Researcher: The target is a DUF4352 domain-containing protein from Flavobacterium: MKTILPYLVLMIVTIGQTDTLTTTRTYSFQNHSQLNTETIDYIQLVFKKGAIIKGKYYGNDDNIHFVADIKLKNTSQKDELSFTLHNYKFCDELSSPFKKIKCSKIENPPFEEAGEPTFSGDIIQDQIKLRRGFYYYQSRFDSMNFTLVKEE

The starting design is a 69-residue minibinder: MTREERKEQLYAEMIPLDRELRRLGIRLAYLKNQDPGDPENRQAIADTEAEIEAVKAEFFEVDAQYDAL

A model of the two together, with the target as the first chain:
Amino acid sequence: MKTILPYLVLMIVTIGQTDTLTTTRTYSFQNHSQLNTETIDYIQLVFKKGAIIKGKYYGNDDNIHFVADIKLKNTSQKDELSFTLHNYKFCDELSSPFKKIKCSKIENPPFEEAGEPTFSGDIIQDQIKLRRGFYYYQSRFDSMNFTLVKEE
Amino acid sequence: MTREERKEQLYAEMIPLDRELRRLGIRLAYLKNQDPGDPENRQAIADTEAEIEAVKAEFFEVDAQYDAL
């Protein structure tokens, strides 16, 4: 009557813990060829079991800083990315995933109706090759190549 | 200049106009979340809306040239 059950319990607990493991990847894109960090965008994605489960978009336009939630479309495969942006907040300073920043929810989201872009593209190694539909005219796109800058 | 080269040039002209529409759209949302009773804010909103329409008009002129090729 000695000691096999405790080892089984530990093994079960260990298996459960590995099922919750996540990886967070942060990617960046420079908005303007002339500009510094104040015009940089970030995408932060959380992966669980190789699938993207959530993300945030960090946007900066010189004087105006925002963060939004990434709403994934039905193509949440590990090497494909398709999304829209939701729940915009304006931030008191440069919008960045690397610093805790006060951001406030807004009542009037940008790009209402036909103005809101759709993003689609591929995650290839340490890059996200995105196609952002043009604002107010979605039949064309801007290519945005995001580069991995942090993994944790 | 070949037709393909001209299409590439026109597409490249659309990119900065589209990026300007992002800045203006975000700016407009920012202004609309400020005090609606401030006359300077109302003027900034109207100016931004007019600028959005001007940039959209320029974009569609370039897009029409692209589509004509």
């Amino acid at each position: 009557m000695k000691t096999i059950l405790p080892y089984l319990v530990l093994m079960i607990v260990t298996i459960g813990q590995t099922d919750t493991l996540t990886t967070t990847r942060t990617y960046s894109f420079q908005n303007h060829s002339q500009l510094n960090t104040e015009t940089i965008d970030y995408i932060q994605l959380v992966f669980k079991k190789g699938a993207i489960i959530k993300g945030k978009y960090y946007g900066n336009d010189d004087n105006i800083h925002f963060v939004a939630d990434i709403k994934l479309k039905n193509t949440s495969q590990k090497d494909e990315l398709s999304f829209t942006l939701h729940n915009y907040k304006f931030c008191d300073e440069l919008s960045s995933p690397f610093k805790k920043i006060k951001c406030s929810k807004i009542e009037n989201p940008p790009f209402e109706e036909a103005g809101e872009p759709t993003f689609s593209g591929d995650i290839i190694q340490d890059q996200i090759k995105l196609r952002r539909g043009f604002y107010y005219y979605q039949s064309r796109f801007d290519s945005m190549n995001f580069t991995l800058v942090k993994e944790e | 200049m070949t037709r393909e080269e001209r299409k590439e040039q026109l597409y490249a002209e659309m990119i900065p106009l589209d990026r300007e529409l992002r800045r203006l759209g975000i700016r407009l949302a920012y202004l609309k979340n400020q005090d609606p009773g401030d006359p300077e804010n109302r003027q900034a909103i109207a100016d931004t809306e007019a600028e959005i329409e001007a940039v959209k008009a320029e974009f569609f002129e370039v897009d029409a040239q692209y589509d004509a090729l």

Where do they meet?

Modeller: The binder's first helix lies across target strands and loops, meeting charged residues such as Asp41, Asp61, Arg132 and Asp142, and hydrophobic ones such as Ile64, Phe90, Pro110 and Phe134. Its second helix meets target Tyr136, Tyr137 and Arg140. All structures and outcomes here are computed, with nothing measured.

Researcher: Should p.Ile26Pro be avoided?

Modeller: Yes, predicted binding drops below that of the starting design. Binder Ile26, in the first helix, nestles against target Ile64, Phe66, Pro110 and Phe111. Proline keeps only Phe111, and binder Asp18 and Arg22 lose their salt bridges. Lacking a backbone hydrogen-bond donor, proline probably distorts the helix.

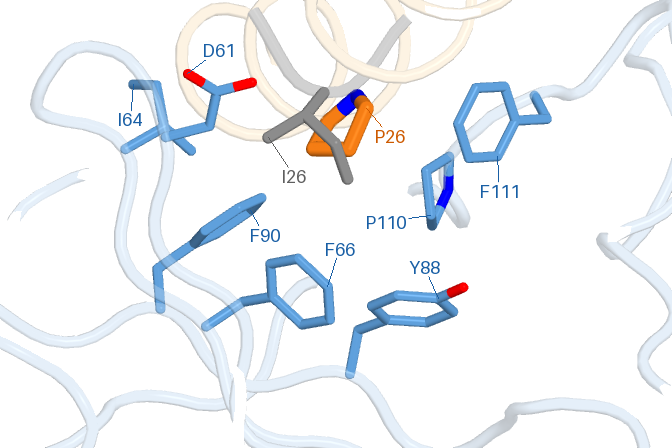
p.Ile26Pro, with the old side chain gray, the new one orange, and target residues including Ile64, Phe66 and Phe111 blue. Throughout, dashed lines are the polar contacts of just the one model drawn; the text follows the consensus of the predictions, so the two can differ.

Researcher: If p.Arg23Lys with p.Ala29Phe were built, would it beat the starting design?

Modeller: Probably not; it is predicted to fall far short. On the first helix, Lys23 keeps contact with target Asp61 and adds a salt bridge to Asp62. Binder Phe29 extends alanine's contacts with target Phe90 and Pro110 to Ile106 and Pro109. However, binder Arg22 loses its salt bridges to target Asp41 and Asp61, which may outweigh those gains.

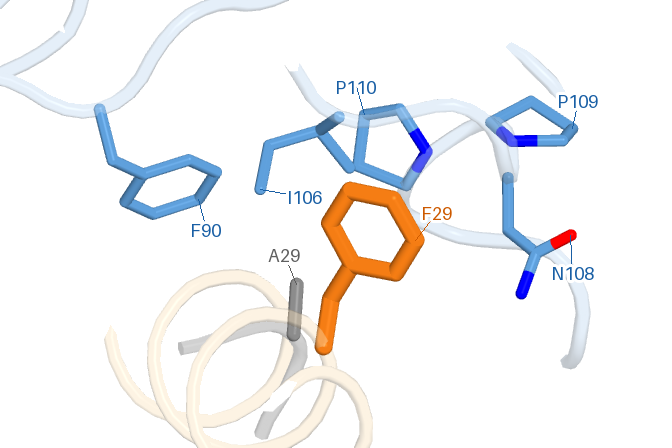
p.Ala29Phe beside target Phe90, Ile106, Pro109 and Pro110.

Researcher: Rank p.Ala29Phe alone against the starting design: which binds more strongly?

Modeller: The starting design, by a large predicted margin. The variant yields no reliable binding arrangement, so its contacts cannot be read. Alanine fits against target Phe90 and Pro110, and I infer that a phenyl ring is too bulky there.

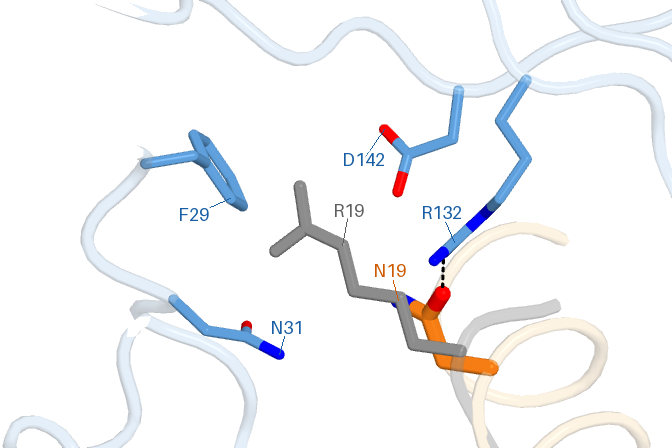
p.Arg19Asn near target Arg132 and Asp142.

Researcher: Does p.Arg19Asn with p.Asp67Lys, which comes just before that single mutation, weaken or strengthen the grip?

Modeller: It weakens the predicted grip. Binder Arg19 trades its salt bridge with target Asp142 for a hydrogen bond to target Arg132. On the second helix, position 67 trades its bridge with target Arg140 for a hydrogen bond to target Tyr137. Binder Arg22 also loses both bridges. The lost charge pairs are a plausible cause, though this variant cannot apportion blame.

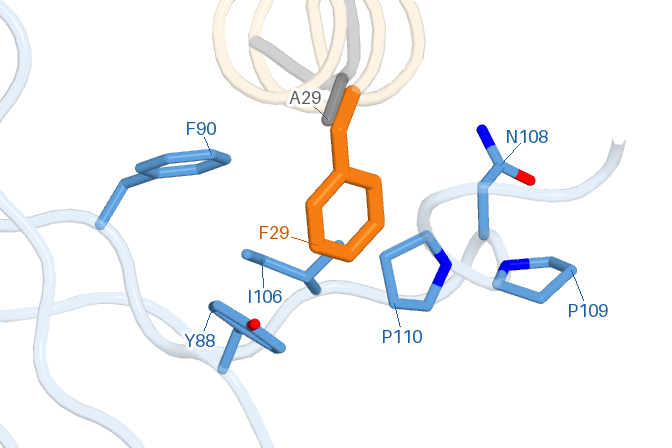
p.Ala29Phe alone, with target Tyr88, Phe90 and Pro110.

Researcher: For p.Arg19Asn alone, which way does binding move?

Modeller: Downward, in the prediction. Asparagine again hydrogen-bonds to target Arg132 but gives up the salt bridge to target Asp142. Binder Arg22 also slips off target Phe66, and binder Ile26 off target Pro110. A short, neutral amide seems a poor substitute for arginine's reach and charge.

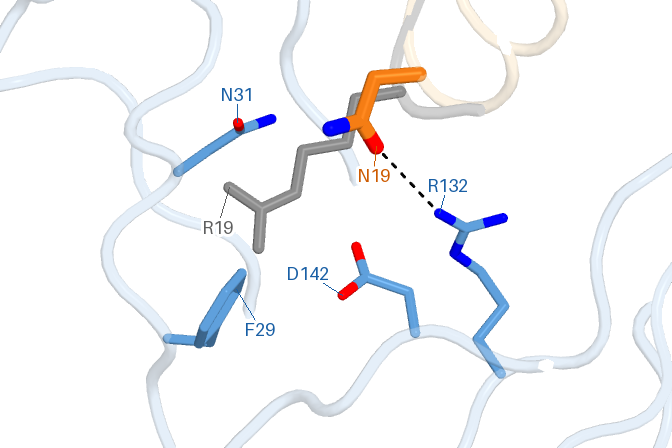
p.Arg19Asn alone, with target Phe29, Arg132 and Asp142.

Researcher: Predict the effect of p.Asp63Asn on complex formation.

Modeller: It is predicted to be favoured, making this the best design so far. This second-helix residue still rests against target Tyr137, while its salt bridge to target Arg140 becomes a hydrogen bond. The contacts do not explain why removing the charge helps.

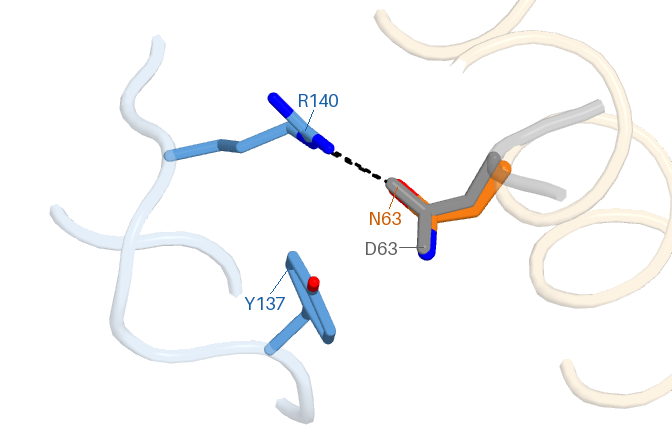
p.Asp63Asn beside target Tyr137 and Arg140.

Researcher: Should adding p.Gly25Phe with p.Asn33Gln be avoided?

Modeller: No, the pair boosts predicted binding, and both are carried forward. Binder Gly25 only grazes target Pro110 and Phe111, whereas phenylalanine lies against both, plus Ala114, Tyr135 and Tyr136. Farther along the first helix, Gln33 keeps the contact with target Ile106 and the hydrogen bond to the Glu107 backbone, adding another to the Lys105 backbone. Filling a hydrophobic hollow and extending a polar side chain could each help; their contributions are not separated.

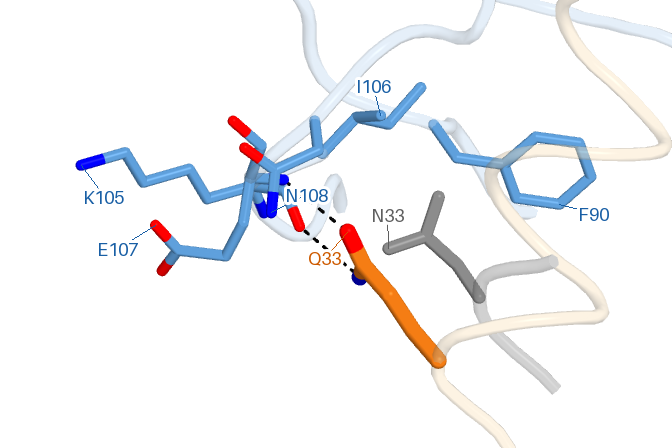
p.Asn33Gln beside target Lys105, Ile106 and Glu107.

Researcher: If p.Asp18Met were built, would it beat the best design so far?

Modeller: Probably not; it is expected to fall short. Binder Asp18, in the first helix, forms a salt bridge with target Arg132 and a hydrogen bond to the Tyr135 backbone. Methionine touches target Phe134, Arg140 and Phe141 but makes neither polar link, suggesting that this spot needs the carboxylate.

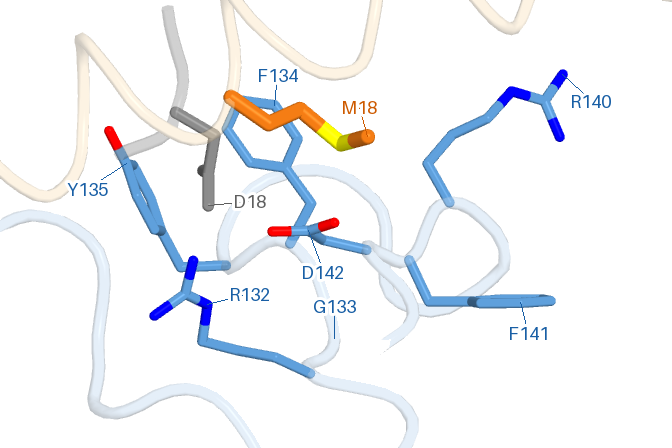
p.Asp18Met among target Arg132, Phe134, Tyr135 and Arg140.

Researcher: Rank p.Arg27Tyr against the best design so far.

Modeller: The variant appears stronger in the prediction and is kept. Both side chains reach from the first helix to target Ile64, so the contacts alone give no explanation. An aromatic ring may suit that hydrophobic neighbour better than a charged group does.

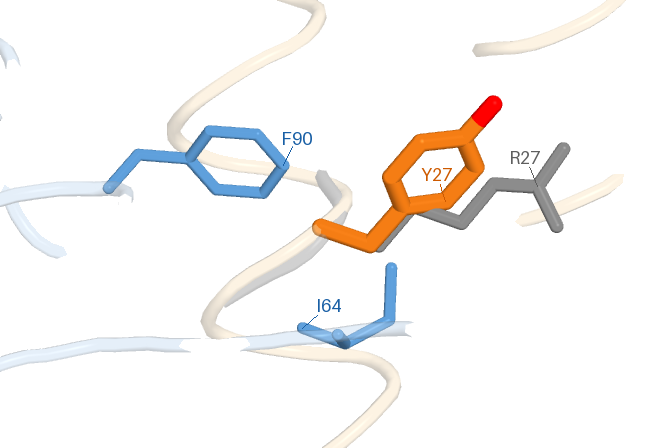
p.Arg27Tyr near target Ile64 and Phe90.

Researcher: Does p.Leu28Ile weaken or strengthen the grip?

Modeller: Neither; the modelled grip is essentially unchanged, and Leu28 stays. Neither side chain makes lasting contact with the target from this first-helix position, which fits a conservative swap having little effect.

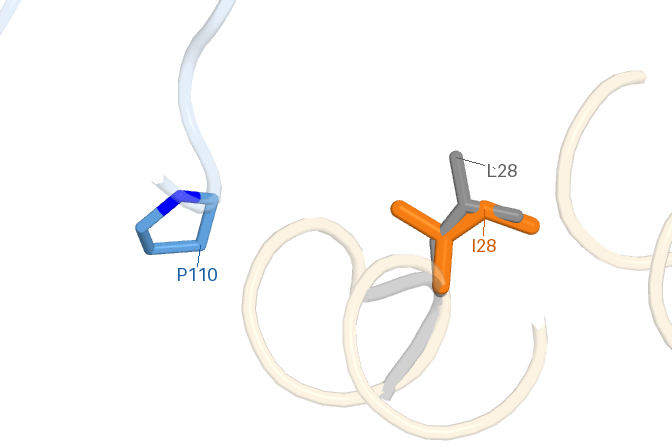
p.Leu28Ile with target Pro110.

Researcher: For p.Tyr27Phe, which way does binding move?

Modeller: No clear change is predicted, so Tyr27 stays. Either ring leans on target Ile64, which suggests that the tyrosine hydroxyl contributes little.

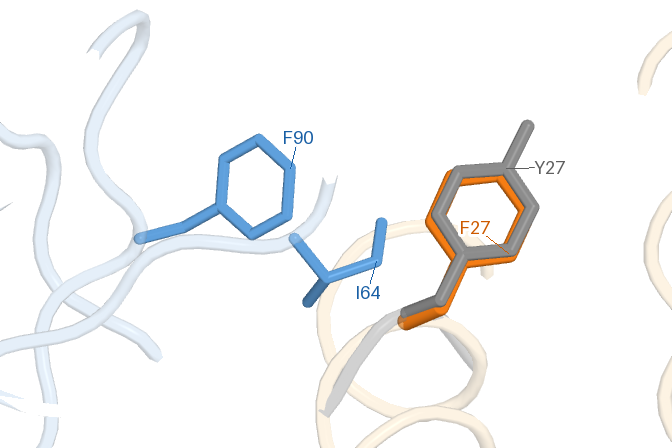
p.Tyr27Phe near target Ile64 and Phe90.

Researcher: Predict the effect of p.Arg19Lys with p.Lys56Arg on complex formation.

Modeller: It is predicted to be disfavoured. Binder Lys19 keeps the salt bridge to target Asp142, but exchanges contact with target Phe29 for a hydrogen bond to Asn31. On the second helix, Arg56 gains a hydrogen bond to target Tyr136 but loses the bridge to Glu113. Binder Phe25 also loses target Ala114 and Tyr136. Both mutations preserve charge, so shape seems to matter, though either could be responsible.

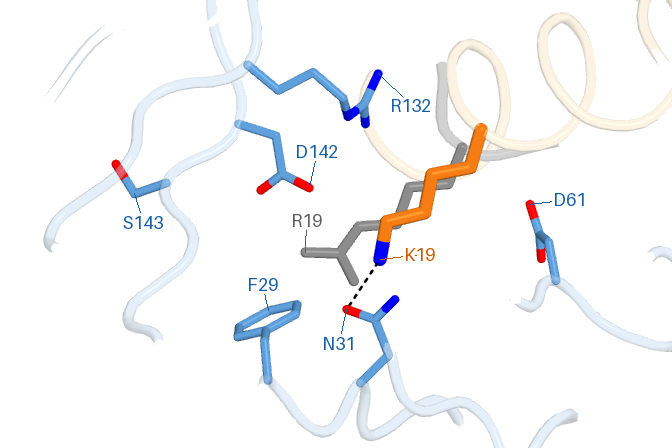
p.Arg19Lys among target Phe29, Asn31 and Asp142.

Researcher: Should p.Ile15Met with p.Tyr30Gln be avoided?

Modeller: Yes, predicted binding drops sharply. On the first helix, Met15 keeps target Phe134 and adds Asp142, while Gln30 still touches target Phe90. Binder Arg19 loses target Phe29, and binder Ile26 loses target Tyr88. Removing an aromatic partner for Phe90 may hurt, but these modest shifts do not fully explain the drop or identify the mutation behind it.

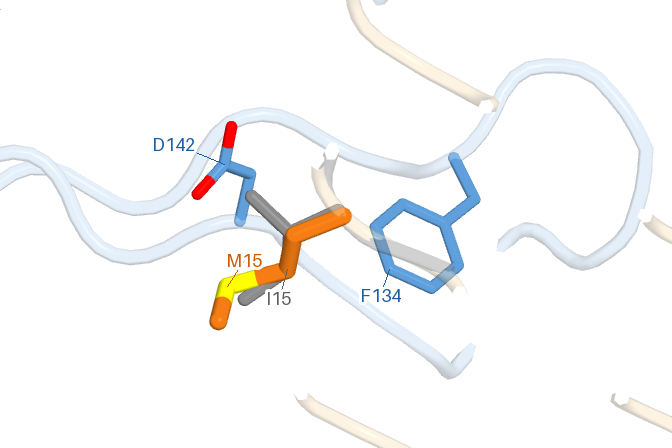
p.Ile15Met beside target Phe134 and Asp142.

Researcher: If p.Asp18Val with p.Phe25Asp were built, would it beat the best design so far?

Modeller: Probably not; its computed binding is far weaker. Binder Val18 cannot make aspartate's polar links to target Arg132 and the Tyr135 backbone. Binder Asp25 keeps target Phe111 and hydrogen-bonds to Tyr135, but loses Pro110, Ala114 and Tyr136. The pair removes a paired charge and puts another in hydrophobic surroundings, and either is probably costly.

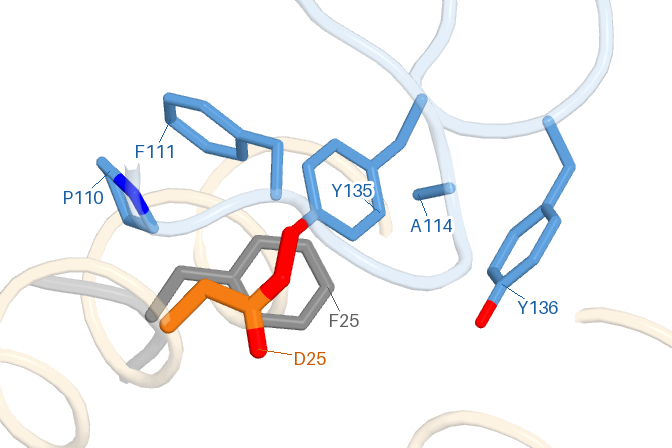
p.Phe25Asp among target Pro110, Phe111, Ala114, Tyr135 and Tyr136.

Researcher: Rank p.Arg22His against the best design so far.

Modeller: The best design so far is predicted to bind far more strongly. Histidine, in the first helix, still touches target Phe66 and Tyr135 and adds a hydrogen bond to Tyr88, but the salt bridges to target Asp41 and Asp61 disappear. Shorter and mostly uncharged, it apparently cannot satisfy that acidic pair.

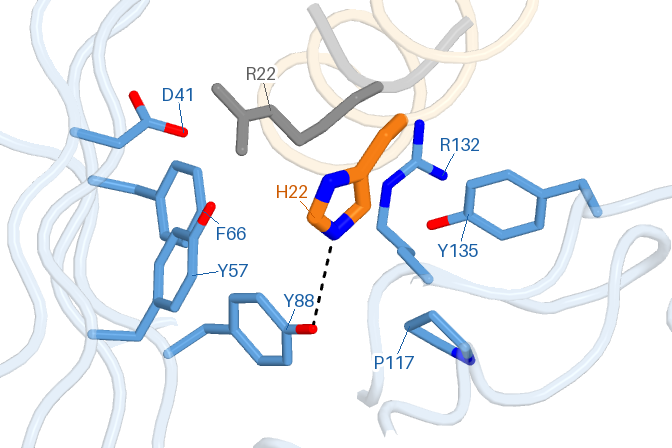
p.Arg22His among target Asp41, Phe66, Tyr88 and Tyr135.

Researcher: Does p.Arg22His with p.Tyr27Arg weaken or strengthen the grip?

Modeller: It greatly weakens the predicted grip. Binder His22 again lacks both salt bridges, while Arg27 touches target Ile64 as tyrosine does. Binder Arg23 gains a bridge to target Asp62, but positive charge elsewhere on the helix does not seem to replace Arg22.

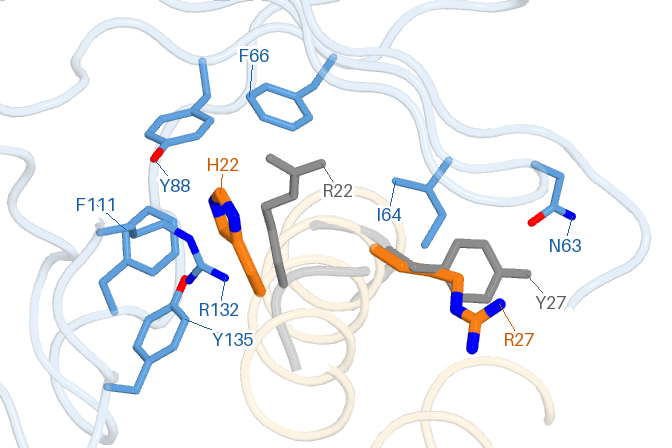
p.Arg22His and p.Tyr27Arg with target Ile64, Phe66 and Tyr135.

Researcher: Which design is best overall?

Modeller: The one carrying p.Gly25Phe, p.Arg27Tyr, p.Asn33Gln and p.Asp63Asn. It has a confidently modelled interface and is predicted to bind far better than the start. Its sequence is: MTREERKEQLYAEMIPLDRELRRLFIYLAYLKQQDPGDPENRQAIADTEAEIEAVKAEFFEVNAQYDAL

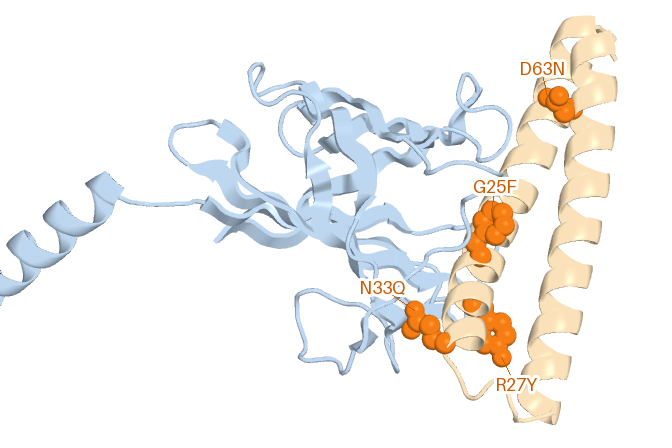
The final complex, with the target pale blue, the binder pale orange and side chains that differ from the start as orange spheres.

Researcher: What does this target want from a binder?

Modeller: The predictions favour precisely placed charges on the first helix: Asp18 for target Arg132, Arg19 for target Asp142, and Arg22 for target Asp41 and Asp61. Beyond these, they favour hydrophobic Ile26, an aromatic ring at 27 and a small residue at 29. Binder Phe25 and Gln33 are supported as a pair, as is retaining Ile15 and Tyr30. On the second helix, they favour neutral Asn63 beside target Tyr137 and Arg140, with binder Lys56 and Asp67 supplying salt bridges. They argue against proline at 26, bulk at 29, and giving up the charges at 18, 19 or 22, even in exchange for new contacts.